The target is a DUF1795 domain-containing protein from Corynebacterium durum.

Target sequence: MGGGAAVWQFPVVFSGWKIGQLDQPGAMQLTNDKGGQYTATQSAYPSPPAPGDRAATQEQTDKWIQDIQSKTTGLQHKTADSTEITASGQPVQMMRTDAEYVGADGQNYRAVVWIRAFTQGTKPGFVSLTYATPTSSFSEEELKGMLEQTKLMNIESSQLNM

Starting minibinder sequence: ESEVARADRLFEEAVRLLEELTGDPVARKLYRVLRRLFRRFRRARRETGDDDSPEVARLAEDVRNLAFNIFFYADQQGILKTAAQRRAYRRLQ

This is the structural model for those sequences.
Amino acid sequence: MGGGAAVWQFPVVFSGWKIGQLDQPGAMQLTNDKGGQYTATQSAYPSPPAPGDRAATQEQTDKWIQDIQSKTTGLQHKTADSTEITASGQPVQMMRTDAEYVGADGQNYRAVVWIRAFTQGTKPGFVSLTYATPTSSFSEEELKGMLEQTKLMNIESSQLNM
Amino acid sequence: ESEVARADRLFEEAVRLLEELTGDPVARKLYRVLRRLFRRFRRARRETGDDDSPEVARLAEDVRNLAFNIFFYADQQGILKTAAQRRAYRRLQ
């Protein structure tokens, strides 16, 4: 288990949602007919990562925010540590960012992303999980149900905390 | 067993499992995605000529991860029945 890259267990069915676009390796997505997206990604670091998991996680979180800001207007965001994601029943420390913004279509959106980098081991990389919908259809209860079926794999106990 | 041999074997196991889900639109979509990913993996092996390259290794891991999520789906649907299928799923975990 511990020699593999961190990857997602991800639900391919959820009530009211369907498999979305899966064009890129390392990404799995559900979409609904209201413009909602639930996306899990897993990526390798092709160059040495920043020292330590927290610094690398912060770097990837900053890049996510910068990317959203470049494509939207009115971005408001808040980042905090989270233990909502588990691996083998144990909480994995992640950075959670809550964001609200106006998309290119002029609609208000609300998004939550969890990001964690793993800088140790033989396959360094990072993972992300995003739930994004128009604000009017954002549902905490729906997200909680999705999270119950979403877990990280290949995480050693030494990797749980940043 | 090498990462590429494992990806080949897991692809075949996942395809066999998906074929048991006759008439299931989710299984049909998973099959298309799995086949597309596997073709990219095969193409990368041919074009690089190097099964240890980062691109081939990443695609092999992606095939393994998608195969795992197909088995997870089958387990949730109650169709993961044989001892061989359960062993394959445990090895992925």

All structures and binding effects here are computed predictions, and only experiments could confirm them.

Q: Binder N65 touches target V7 and hydrogen-bonds to Q42 and the W8 backbone, while binder Q93 grazes target M1 and M153. What comes of N to W at position 65 with Q to W at position 93?

A: Predicted binding is about the same, so the starting sequence remains the working design. W65 keeps both hydrogen bonds and spreads onto target G26, A27, M28 and A40, and W93 rests on target M153. The added contact brings no clear benefit.

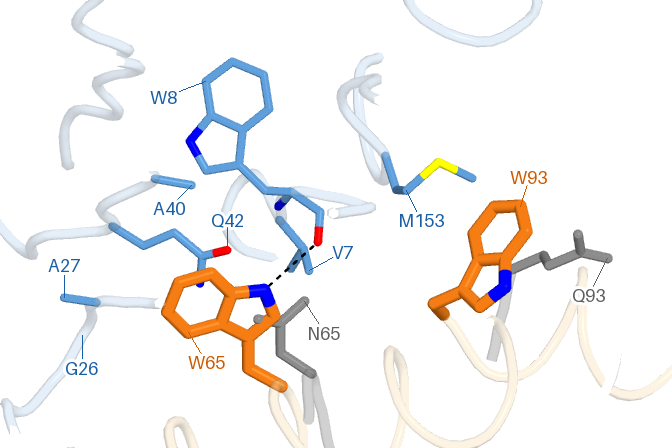
Tryptophans at binder positions 65 and 93 near target V7, W8, Q42 and M153, with old side chains gray, new ones orange and target residues blue. Each close-up shows one of several predicted models, with close polar atoms joined by dashes; the text counts only contacts that most of the models share.

Q: What about E to K at position 61, F to L at 72 and Q to M at 76? In that order, the old residues form a salt bridge with target K123, lie against Q9 and F10, and hydrogen-bond to Q149.

A: The result is a far poorer predicted binder, with no reliable placement on the target. Charge repulsion from target K123, a lost aromatic surface and a lost hydrogen bond could each contribute.

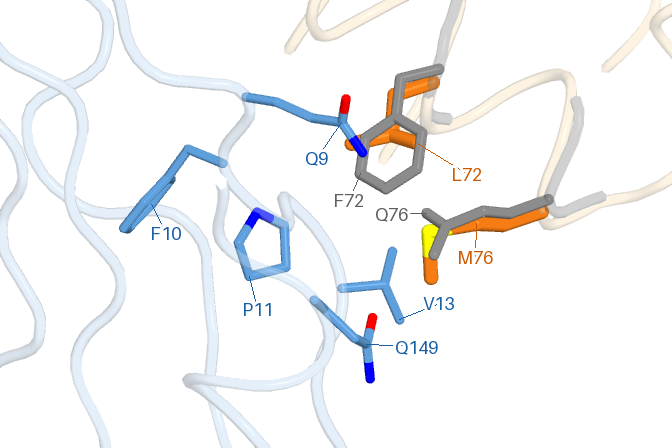
F to L at 72 and Q to M at 76, beside target Q9, F10 and Q149.

Q: Binder N65 bonds to target W8 and Q42, N69 to the backbone of target W8 and F10, and F72 covers target Q9 and F10. How do N to Q at position 65, N to F at 69 and F to T at 72 fare?

A: They make a much poorer predicted binder whose bound arrangement is uncertain. Phenylalanine cannot reproduce asparagine's side-chain hydrogen bonds, which may be part of the reason.

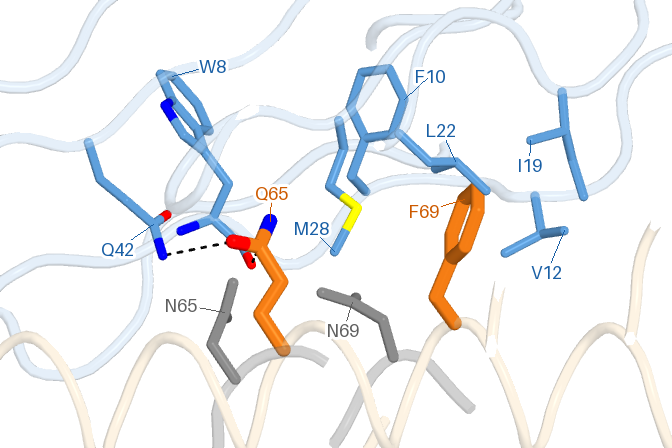
N to F at 69 and N to Q at 65, with target W8, F10, M28 and Q42.

Q: What follows from V to N at position 26, L to H at 30 and F to I at 72? The originals touch target V13, target V12 and I19, and target Q9 and F10, respectively.

A: This is a far poorer predicted binder, and no dependable complex emerges. Polar side chains probably suit the target's hydrophobic V12, V13 and I19 badly, though losing the ring at 72 may also matter.

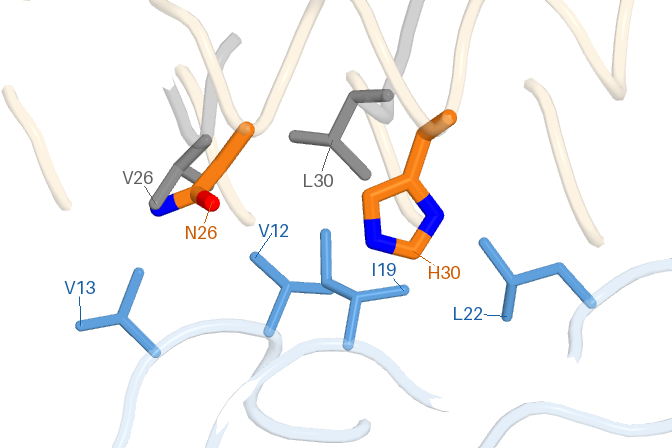
L to H at 30 and V to N at 26, near target V12, V13 and I19.

Q: Binder N65 and N69 hydrogen-bond to the target backbone, and Q93 skims target M1 and M153. What happens with N to I at position 65, N to S at 69 and Q to W at 93?

A: A much poorer predicted binder results, and its contacts cannot be assigned with confidence. Since W93 is tolerated in the first step, suspicion falls on the loss of the asparagines.

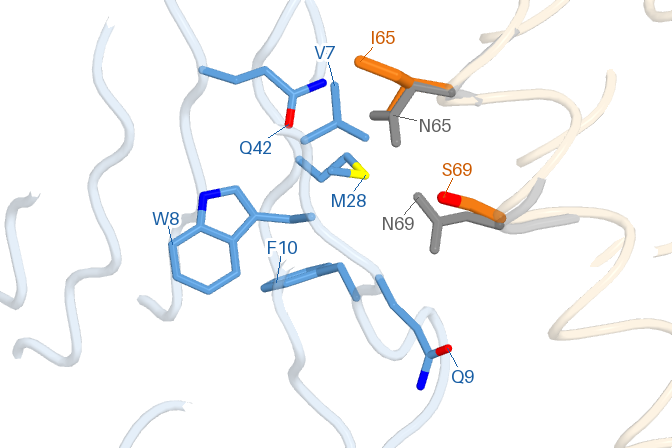
N to I at 65 and N to S at 69, laid onto the earlier design's pose beside target W8, F10 and Q42.

Q: Binder A57 has no steady target contact, and E61 pairs with target K123. What is the effect of A to D at position 57 with E to L at 61?

A: This is a far better predicted binder and becomes the working design. D57 takes over the salt bridge to target K123, L61 settles against target A5 and V7, and binder R58 gains contact with target S43. The pair seems to add hydrophobic contact while preserving the charge pairing, though neither mutation is tested alone.

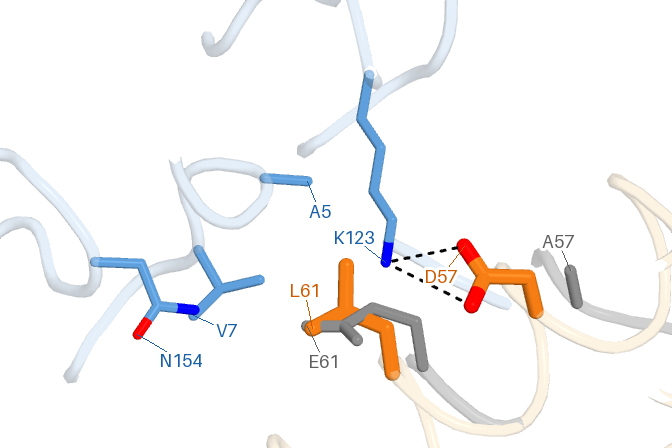
E to L at 61 and A to D at 57, with target A5, V7 and K123.

Q: How about R to E at position 58, F to W at 68 and I to A at 70? R58 touches target Q42 and S43 and bonds to the Q42 backbone, F68 lies on target Q9 and M153, and I70 makes no lasting target contact.

A: Compared with the new working design, it is a far poorer predicted binder. E58 only brushes target A44, W68 keeps its neighbors and adds a hydrogen bond to target Q9, and binder L37 leaves target P25. Lost arginine contacts or weaker packing within the binder around A70 might be responsible.

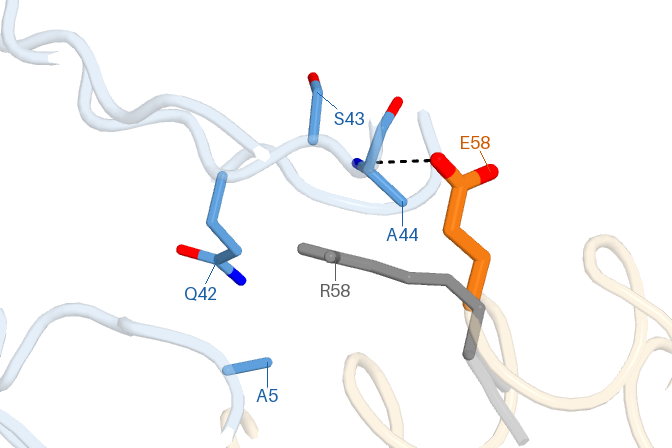
R to E at 58, near target Q42, S43 and A44.

Q: Binder A27 has no regular target partner, while D57 pairs with target K123. What do A to V at position 27 and D to R at 57 do?

A: They give a poorer predicted binder. The salt bridge disappears, binder K29 and L37 lose target I19 and P25, and binder L30 picks up target L22. Placing a positive charge beside K123 is a plausible cause.

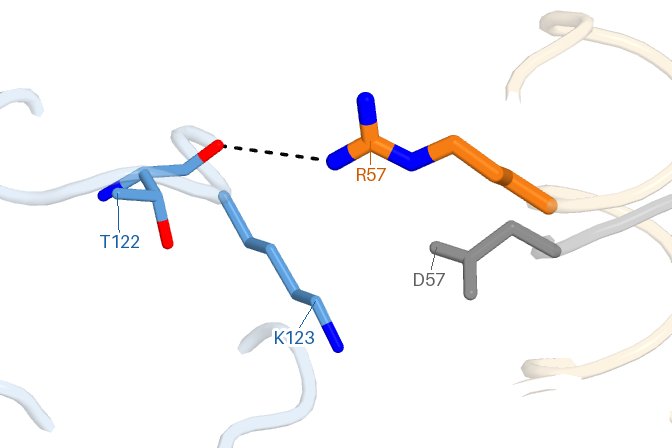
D to R at 57, beside target T122 and K123.

Q: What comes of R to Q at position 64 with N to Q at 65? R64 grazes target N154, and N65 engages target V7, W8 and Q42.

A: The variant is a much poorer predicted binder. Q64 hydrogen-bonds to target N154 and Q65 still bonds to Q42, but its V7 contact and W8 backbone bond are gone. Contacts with target I19 and P25 also slip, although binder E3 gains others. Glutamine's extra carbon may put its amide out of register with the target strand.

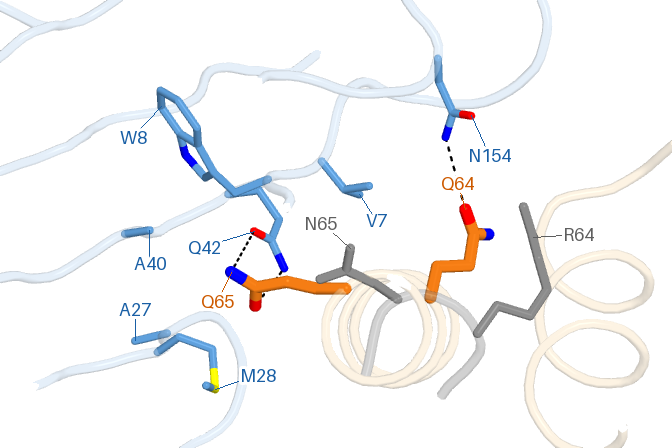
N to Q at 65 and R to Q at 64, with target V7, W8, Q42 and N154.

Q: Binder N69 bonds to the backbone of target W8 and F10, and Y73 covers target V12 and V13. How do N to E at position 69 and Y to L at 73 turn out?

A: They yield a far poorer predicted binder that cannot be placed reliably. A charged glutamate cannot donate a hydrogen bond as asparagine does, and leucine may cover the two valines less well.

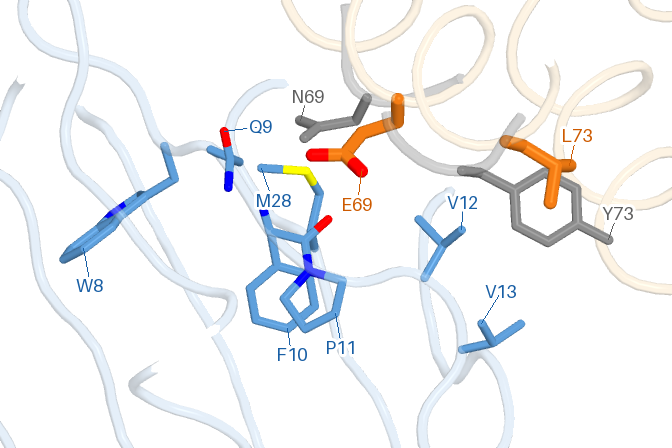
N to E at 69 and Y to L at 73, laid onto the earlier design's pose near target W8, F10, V12 and V13.

Q: What about D to H at position 62 with N to M at 69? D62 lightly contacts target P25, G26 and Q42, while N69 touches target Q9 and bonds to the backbone on either side.

A: This step produces a far poorer predicted binder. H62 bonds to the target G26 backbone and M69 nestles against target F10, V12 and M28. That apparently fails to repay the lost hydrogen bonds, both at 69 and from binder R58 and N65 to target Q42.

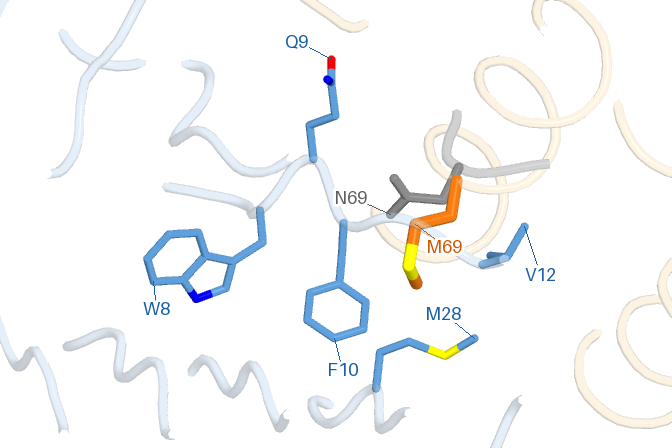
N to M at 69, among target W8, F10, V12 and M28.

Q: Binder K29 touches target I19 and bonds to its backbone, V33 meets target L22, and R64 skims target N154. What happens with K to I at position 29, V to M at 33 and R to Q at 64?

A: The outcome is a better predicted binder, and all three mutations enter the working design. I29 and M33 both lie against target I19, Q64 has no steady partner, and binder R40 gains a salt bridge to target D23. Hydrophobic cover for I19 may help, but the credit cannot be divided.

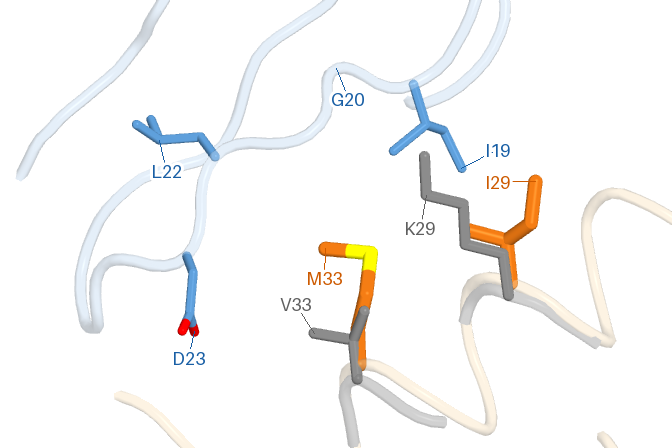
K to I at 29 and V to M at 33, near target I19, L22 and D23.

Q: Binder R58 now rests on target A44, and Q93 has no lasting target contact. What follows from R to F at position 58 with Q to S at 93?

A: It is neither a better nor a poorer predicted binder, so the working design stands. F58 touches target S43, A44 and K123, while S93 stays free. The ring seems an adequate substitute for arginine here.

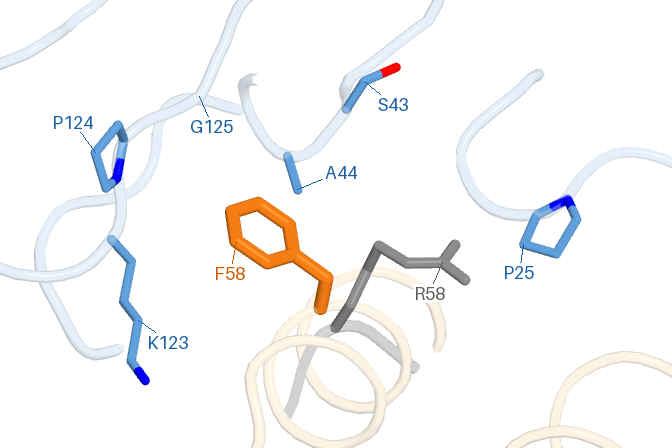
R to F at 58, beside target S43, A44 and K123.

Q: And if R to F at position 58, next to target A44, comes with L to F at 66, where leucine touches target M28?

A: Predicted binding again hardly moves, and neither mutation is kept. F58 reaches target A5, S43, A44 and K123, and F66 retains M28. Both sites appear to accommodate a ring without profiting from it.

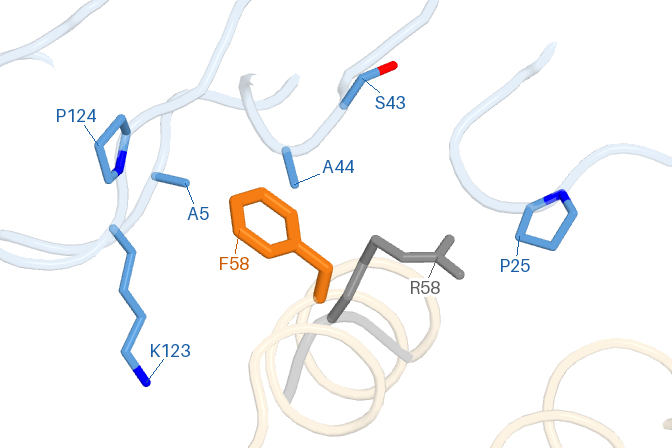
R to F at 58, with target A5, S43, A44 and K123.

Q: How do M to V at position 33, N to I at 69 and Q to H at 76 fare? M33 contacts target I19, N69 touches target M28 and bonds to the W8 and F10 backbone, and Q76 bonds to target Q149.

A: Together they make a much poorer predicted binder. V33 returns to target L22, I69 keeps only M28, and H76 scarcely reaches Q149. Binder L30, R40 and L61 also lose target I19, D23 and V7, respectively. The missing backbone bonds are a likely contributor, as with other replacements at 69.

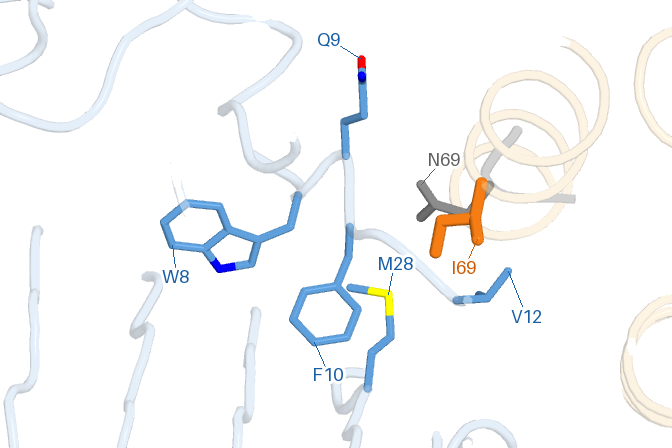
N to I at 69, near target W8, F10 and M28.

Q: Binder L37 sits against target P25, and Y89 grazes target Q9. What is the effect of L to N at position 37 with Y to L at 89?

A: This is a poorer predicted binder. N37 makes only faint contact with target P25 and L89 has no steady partner, though binder R58 gains target Q42. The proline ring probably prefers a nonpolar neighbor.

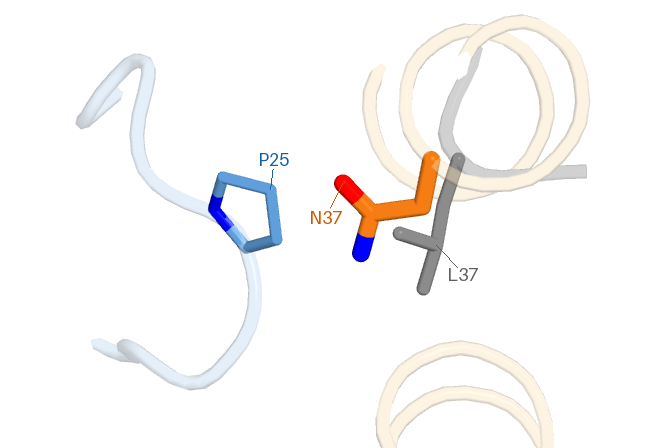
L to N at 37, beside target P25.

Q: What about V to I at position 26, L to N at 66 and Q to E at 77? V26 rests on target V13, L66 on target M28, and Q77 brushes target V13.

A: The combination is a far poorer predicted binder. I26 only skims target V12, V13 and I19, N66 trades target M28 for a bond to the G26 backbone, and E77 has no steady contact. Binder M33, R40 and L59 lose target I19, D23 and P25. Looser hydrophobic packing may explain the decline.

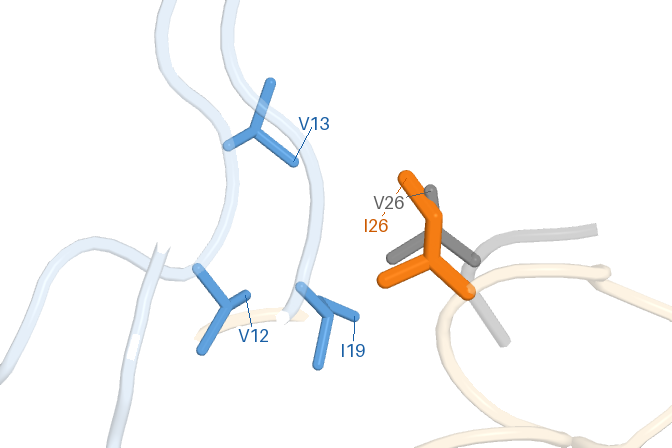
V to I at 26, with target V12, V13 and I19.

The best design overall, a far better predicted binder than the start, carries K to I at position 29, V to M at 33, A to D at 57, E to L at 61 and R to Q at 64.

Final sequence: ESEVARADRLFEEAVRLLEELTGDPVARILYRMLRRLFRRFRRARRETGDDDSPEVDRLALDVQNLAFNIFFYADQQGILKTAAQRRAYRRLQ

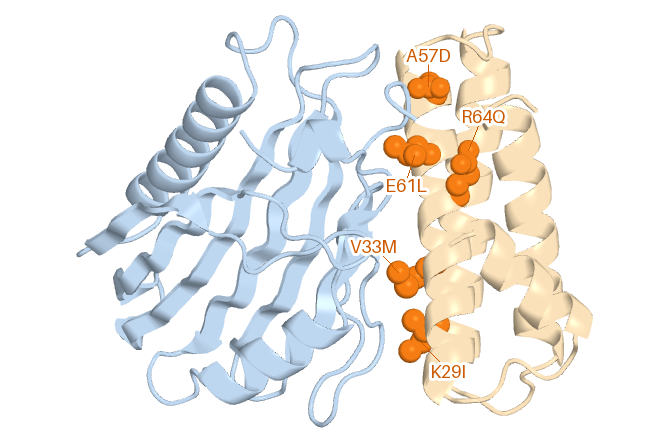
The final complex, with the target pale blue, the binder pale orange and the side chains that differ from the start as orange spheres.

The predictions favor a binder that hydrogen-bonds to the target backbone at W8 and F10 through N65 and N69. Every variant replacing N69 is a far poorer predicted binder, though each carries other mutations too. Position 65 tolerates tryptophan, which keeps the bonds, whereas variants with glutamine or isoleucine fare badly.

Around this center, the predictions favor nonpolar side chains: binder V26, I29, L30, M33 and Y73 over target V12, V13 and I19, L37 on target P25, L61 on target V7, leucine or phenylalanine at 66 on target M28, and F68 and F72 along target Q9. At the edges, binder E3 and D57 offer negative charge to target K123, R40 pairs with target D23, and Q76 bonds to target Q149.

The modelled results argue against positive charge at binder positions 57 and 61, polar replacements at 26, 30, 37 and 66, and removing the rings at 72 and 73. Extra bulk alone brings no predicted gain.